User: The target is holo-[acyl-carrier-protein] synthase from Actinomycetota: MKVGIDLIEIARVQRVLSRHASFRERVFTDAERTYCDSRRNPAQHYAARFAGKEAIGKALGCGAEWRWREIEIAGRPKPGVRLSGWTQAWGERVGAGQIDLSMTHSRELAAAIAIVADKP
The starting nanobody is: QVQLVESGGGLVQPGGSLRLSCAASGIISEDMMVGWYRQAPGKQRELVARSYLMLLIKYADSVKGRFTISRDNDKSTVYLQMNSLKPEDTAVYYCNILGLDDSNRREYSSWGQGTQVTVSS

Computed backbone of the complex, before any changes:
Amino acid sequence: MKVGIDLIEIARVQRVLSRHASFRERVFTDAERTYCDSRRNPAQHYAARFAGKEAIGKALGCGAEWRWREIEIAGRPKPGVRLSGWTQAWGERVGAGQIDLSMTHSRELAAAIAIVADKP
Amino acid sequence: QVQLVESGGGLVQPGGSLRLSCAASGIISEDMMVGWYRQAPGKQRELVARSYLMLLIKYADSVKGRFTISRDNDKSTVYLQMNSLKPEDTAVYYCNILGLDDSNRREYSSWGQGTQVTVSS
Repeated sequence: MKVGIDLIEIARVQRVLSRHASFRERVFTDAERTYCDSRRNPAQHYAARFAGKEAIGKALGCGAEWRWREIEIAGRPKPGVRLSGWTQAWGERVGAGQIDLSMTHSRELAAAIAIVADKP
Repeated sequence: QVQLVESGGGLVQPGGSLRLSCAASGIISEDMMVGWYRQAPGKQRELVARSYLMLLIKYADSVKGRFTISRDNDKSTVYLQMNSLKPEDTAVYYCNILGLDDSNRREYSSWGQGTQVTVSS
């Protein structure tokens, strides 16, 4: 069993979202952007998903840098995690089983914890 | 291709401080990811700190609260301020600059020779 945790300031993500349009496209999938942009406070939902991707990358032992889109956090009512591309192959190589993710936020911070089970 | 020269390393006692510099031969823009890495003998190179867009800054858990990455785009220079140094921080430190584009990550710089940091009592 592996664990990853991450914490990020929502205001920093909000500033990046407002100043750098490419951030939204480079880091988030179409589904993630559609969901986050539909929320009353998109920045906190983007921040939570960014923290989620970082936490999952830590738990997998590969990081998420430049591969954030390969870690998709989508679905309802509780978002699931879908790996793709190189990150999916790495997960298979390291024997990663089910990935469970929990996200939360306050007014100032977004946090995520990821648990990666071992394959049976 | 951008050339990088790391400097500012040296011998320091535990608890001491050093400021590393990374001079780039070309322009550094805000949408480039800048990072500091280190490699101790017999170990793999590991990420120490990275900064994307000057606002999204991450540190290795072992250096949080002690190290600070920054940059001065006017001087094309990236910095790593290292405080409260420990013997386990002993390594060769490298910087790197990576670009971001819609198709793939681009490396805008080569790895330099690095700068040695030695922390011993």
Where do they meet?

Reply: The site spans target helices bearing Val16, Phe23, Arg26 and Glu54, a strand around Asp6, and a loop containing Trp66. All three nanobody CDR loops take part, and numbering runs sequentially along each chain. Structures and outcomes here are computed, with each effect judged by a prediction model's interface score and nothing measured in a lab.

User: What does Y52K in CDR2 do?

Reply: It ranks far worse and is dropped. Binder Tyr52 rests against target Phe23, whereas with lysine the model cannot place the nanobody reliably. A positive charge probably suits this hydrophobic spot poorly.

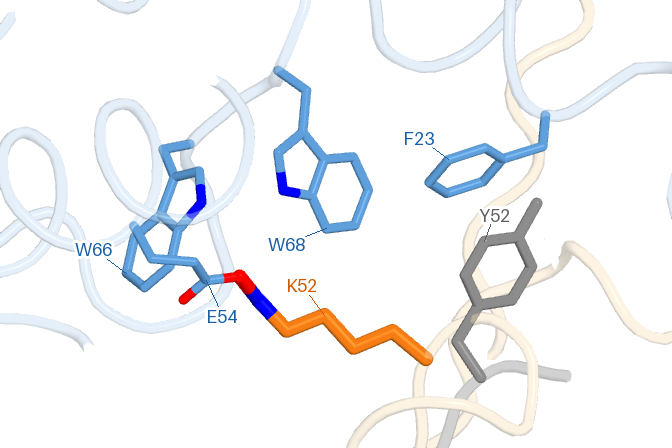
Y52K is shown near target Phe23, Glu54, Trp66 and Trp68, with the old side chain gray, the new one orange and target residues blue. The close-ups each come from a single predicted structure, whose polar contacts are dashed; the discussion ignores those that don't recur across predictions.

User: And L98R in CDR3?

Reply: This design is superior by the score and becomes the parent sequence. Leucine leans on target Trp66, while arginine hydrogen-bonds to that residue's backbone. That polar anchor may outweigh both the nearby positive charge of target Arg67 and the loss of binder Arg50's salt bridge to target Glu65.

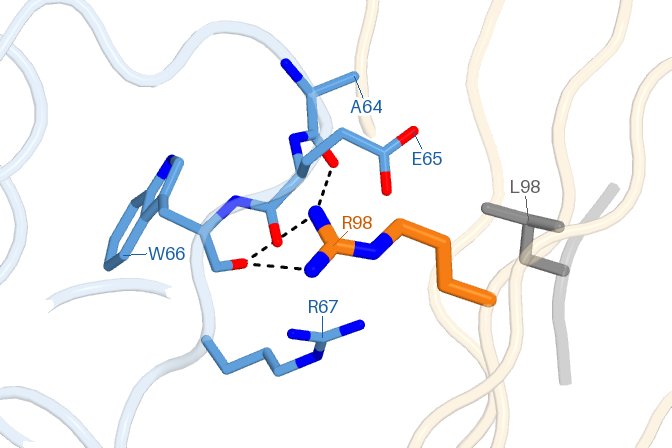
L98R is shown with target Ala64, Glu65, Trp66 and Arg67.

User: How does Y52L compare?

Reply: The ranking hardly moves, so tyrosine stays. The nanobody shifts, and leucine meets target Phe50 in place of Phe23 and Val27. Unlike lysine, a nonaromatic hydrophobic residue appears acceptable here.

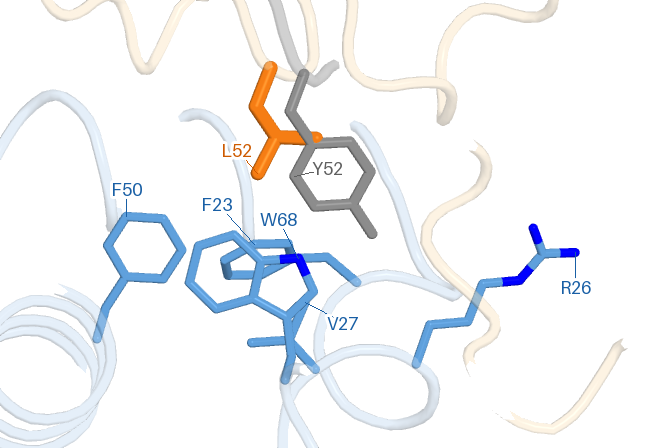
Y52L is shown with target Phe23, Val27 and Phe50.

User: What about L100W in CDR3?

Reply: It is predicted to stabilize the complex and joins the parent sequence. Both residues lie against target Arg26, but tryptophan's broad ring may suit arginine's flat, charged end better. Binder Tyr52 also reaches target Phe50, and binder Glu107 hydrogen-bonds to the backbone of target Trp68.

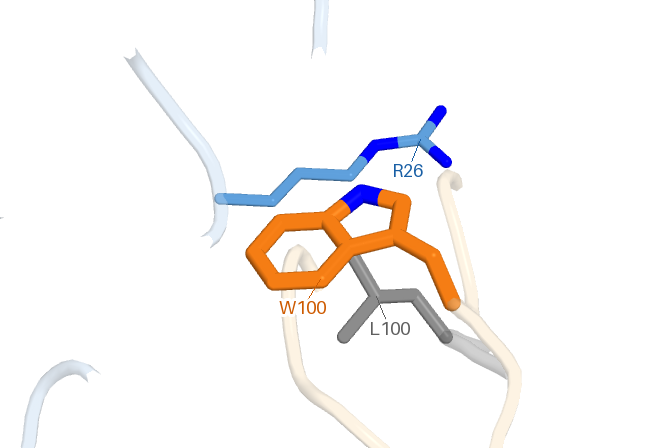
L100W is shown beside target Arg26.

User: What happens with L55D in CDR2?

Reply: The predicted effect is neutral, and leucine is retained. Aspartate still touches target Arg15 and Val16 and forms salt bridges with Arg15 and Arg19, but the backbone hydrogen bond to Arg12 goes. The gains and losses may cancel.

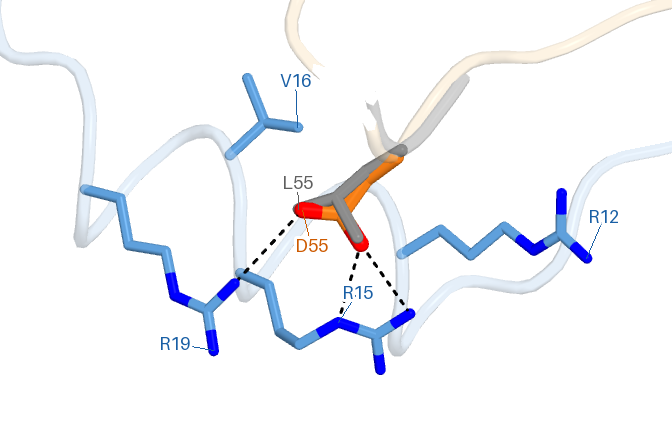
L55D is shown with target Arg12, Arg15, Val16 and Arg19.

User: And K58R in CDR2?

Reply: It ranks level with the parent sequence and is not adopted. Arginine preserves lysine's salt bridge to target Asp6 and adds one to Glu54, yet remains close to the target's own positive Lys58. Either basic residue seems to serve.

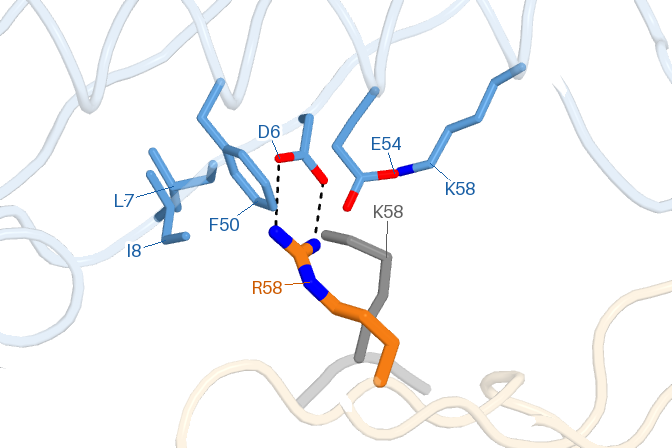
K58R is shown with target Asp6, Glu54 and Lys58.

User: How do Y52W and L56Y fare together?

Reply: The pair is far inferior by the score and is discarded. Binder Leu56 nestles among target Arg12, Val16, Phe23 and Phe50. Tyrosine there keeps Phe50 but turns toward Glu54 and Trp68, while binder Trp52 trades Phe50 for Arg26 and Trp68. The nanobody moves, breaking salt bridges from its Asp31 and Arg50. Crowding is plausible, but neither mutation can be blamed separately.

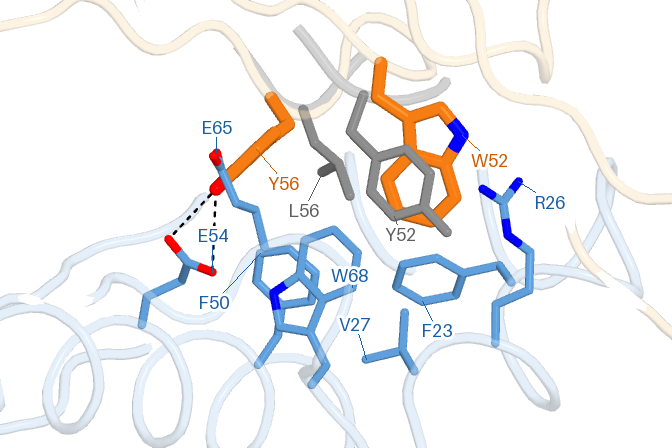
Y52W and L56Y are shown with target Phe23, Arg26, Phe50, Glu54 and Trp68.

User: What does E107Y in CDR3 do?

Reply: The score is essentially unchanged, so glutamate remains. Tyrosine gives up contact with target Arg67 and the hydrogen bond to Trp68's backbone, lying against Arg26 instead, apparently an even trade.

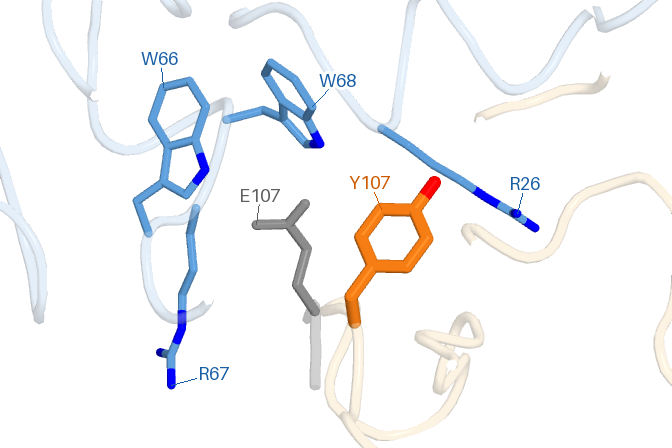
E107Y is shown with target Arg26, Arg67 and Trp68.

User: And L53D in CDR2?

Reply: The predicted effect is positive, making this design the parent sequence. Leucine touches target Val16, His20 and Phe23, whereas aspartate forms a salt bridge with Arg19 and a hydrogen bond with His20. The position seems to lie at the hydrophobic patch's polar rim, where an acid finds partners.

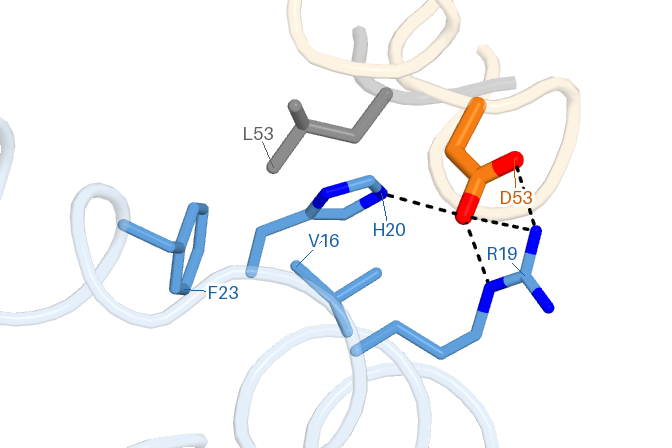
L53D is shown with target Val16, Arg19, His20 and Phe23.

User: What about L56M?

Reply: It ranks worse, so leucine stays. Methionine still reaches target Ile8, Val13, Val16, Phe23 and Phe50, but loses Arg12. Branched leucine may fit this pocket more snugly than a flexible, unbranched chain.

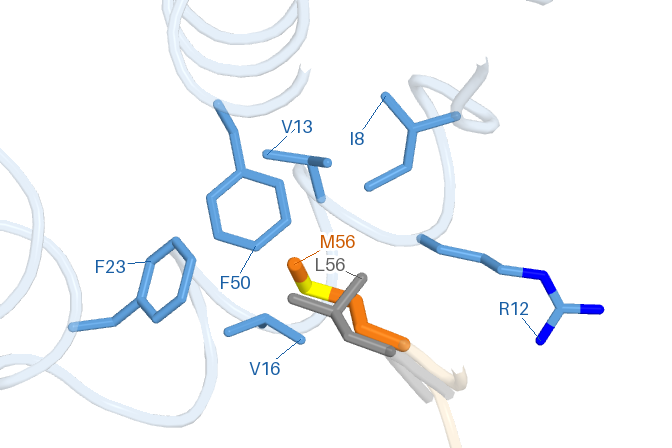
L56M is shown with target Ile8, Arg12, Val13, Val16, Phe23 and Phe50.

User: How does S109F in CDR3 do?

Reply: It makes no appreciable difference to the score and is set aside. Serine has no lasting target contact, while phenylalanine lies against target Arg67, evidently too little to matter in this design.

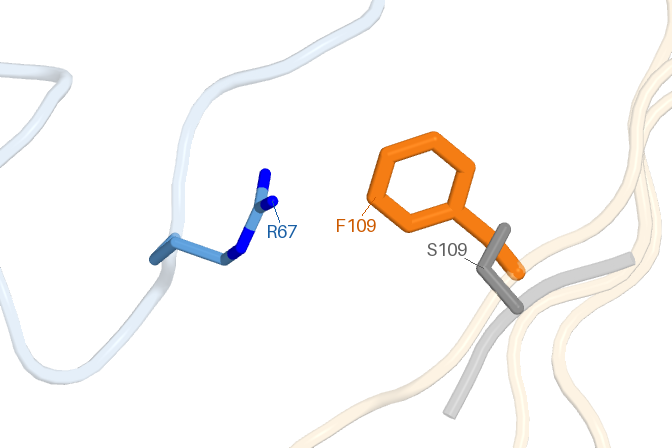
S109F is shown beside target Arg67.

User: And D102S in CDR3?

Reply: This design ties with the parent sequence, which stands. Aspartate only grazes target Ser22, and serine has no persistent partner. Binder Arg105 gains a salt bridge to target Asp30 but also nears the positive Arg69.

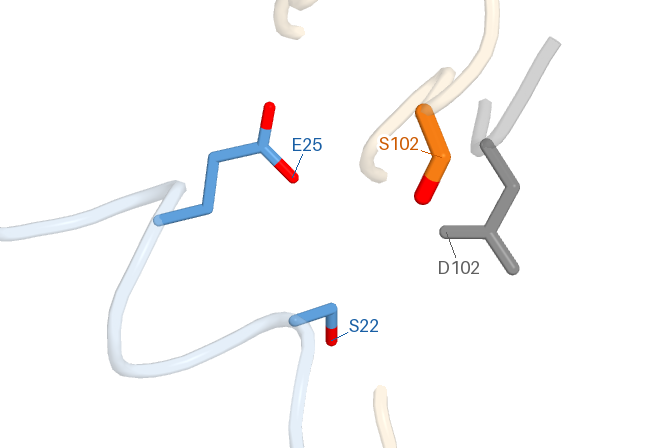
D102S is shown with target Ser22 and Glu25.

User: What does E107Y do now that the binder has Asp53?

Reply: Here it is predicted to destabilize the complex and is rejected. Binder Glu107 now forms a salt bridge with target Arg26, which tyrosine abandons for contact with Trp66. Backbone hydrogen bonds from binder Asp31 and Arg98 to Arg26 also vanish. The same mutation probably costs more because glutamate has taken on a new role.

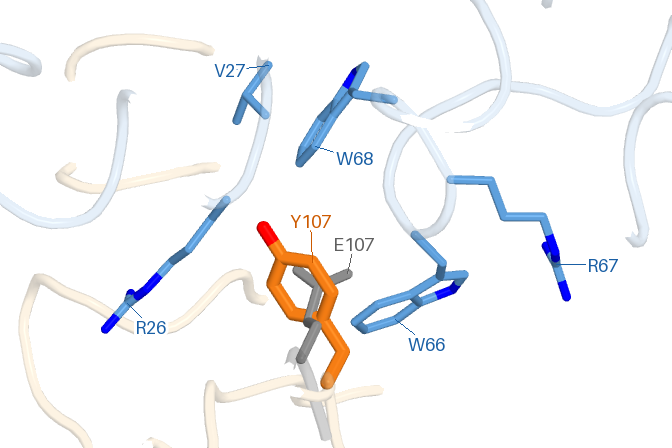
E107Y is shown with target Arg26, Trp66, Arg67 and Trp68.

User: What about combining K58R and D102S?

Reply: Together they leave the ranking about where it is, and neither is kept. Binder Arg58 again adds a salt bridge to target Glu54 alongside Asp6, and binder Ser102 loses the faint touch on target Ser22. This matches their separate results.

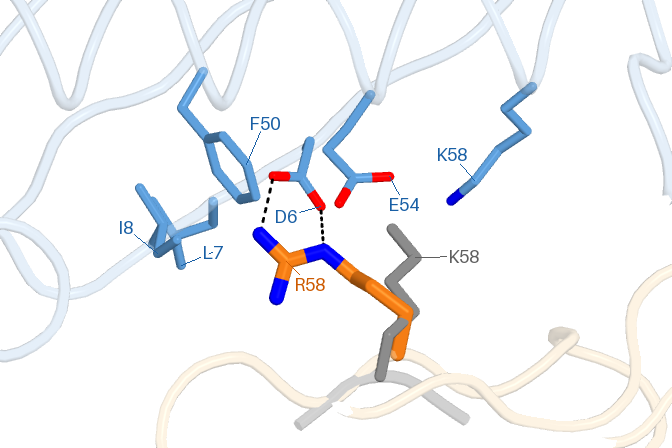
K58R is shown with target Asp6, Glu54 and Lys58.

User: And R105K in CDR3?

Reply: No clear effect is predicted, so arginine remains. Lysine maintains the salt bridge to target Glu25 and avoids Arg33's like charge, but binder Asp102 now sits near Glu25, perhaps offsetting that relief.

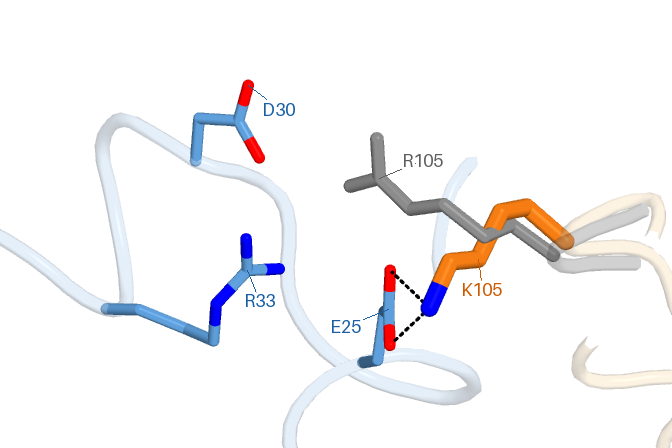
R105K is shown with target Glu25, Asp30 and Arg33.

User: How does M33V in CDR1 fare with S109F?

Reply: The pair ranks better, and both enter the parent sequence. Valine touches target Trp68 just as methionine does, and phenylalanine reaches target Glu65 and Arg67, where serine has no steady contact. Binder Tyr52 gains a hydrogen bond to target Arg26, and binder Asp61 a salt bridge to target Lys58. Since S109F alone is neutral, the smaller valine may let the interface settle, either by itself or together with phenylalanine.

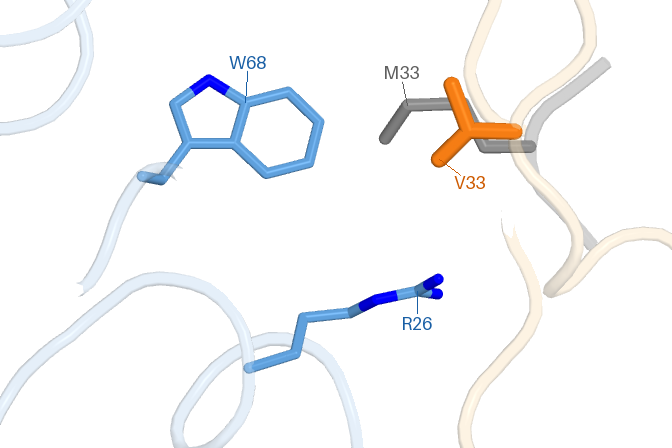
M33V is shown with target Arg26 and Trp68.

User: Which design is best overall?

Reply: The one carrying M33V, L53D, L98R, L100W and S109F, which ranks far better than the start and has a confidently predicted interface: QVQLVESGGGLVQPGGSLRLSCAASGIISEDMVVGWYRQAPGKQRELVARSYDMLLIKYADSVKGRFTISRDNDKSTVYLQMNSLKPEDTAVYYCNIRGWDDSNRREYFSWGQGTQVTVSS

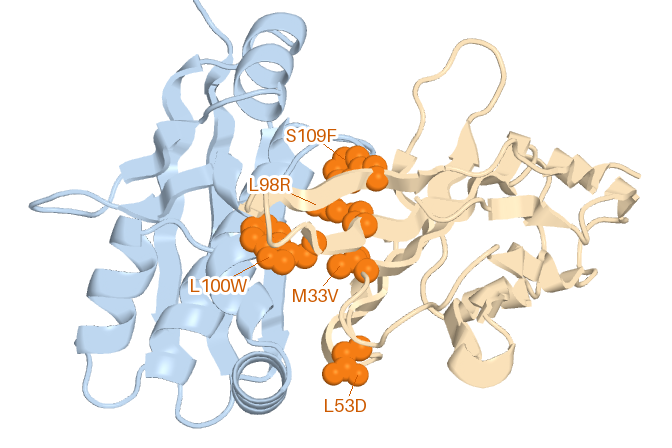
The final complex is shown with the target pale blue, the binder pale orange and side chains that differ from the start as orange spheres.

User: What does this target want from a binder?

Reply: The predictions favor a hydrophobic center with matched polar partners around it. In CDR2, that means leucine at 56 in the pocket by target Phe23 and Phe50, tyrosine or leucine at 52, and aspartate at 53 facing target Arg19 and His20. Basic residues at binder 50 and 58 pair with target Glu54 and Asp6.

In CDR3, they favor arginine at 98 for the backbone of target Trp66, with tryptophan at 100 and glutamate at 107 engaging target Arg26. Valine at 33 and phenylalanine at 109 are favored as a pair, while binder positions 55, 58, 102 and 105 tolerate the substitutions tried.

They argue against lysine at 52, methionine at 56, enlarging 52 and 56 together, and swapping Glu107 for tyrosine once it pairs with target Arg26. An extra salt bridge alone is no guarantee of stronger predicted binding.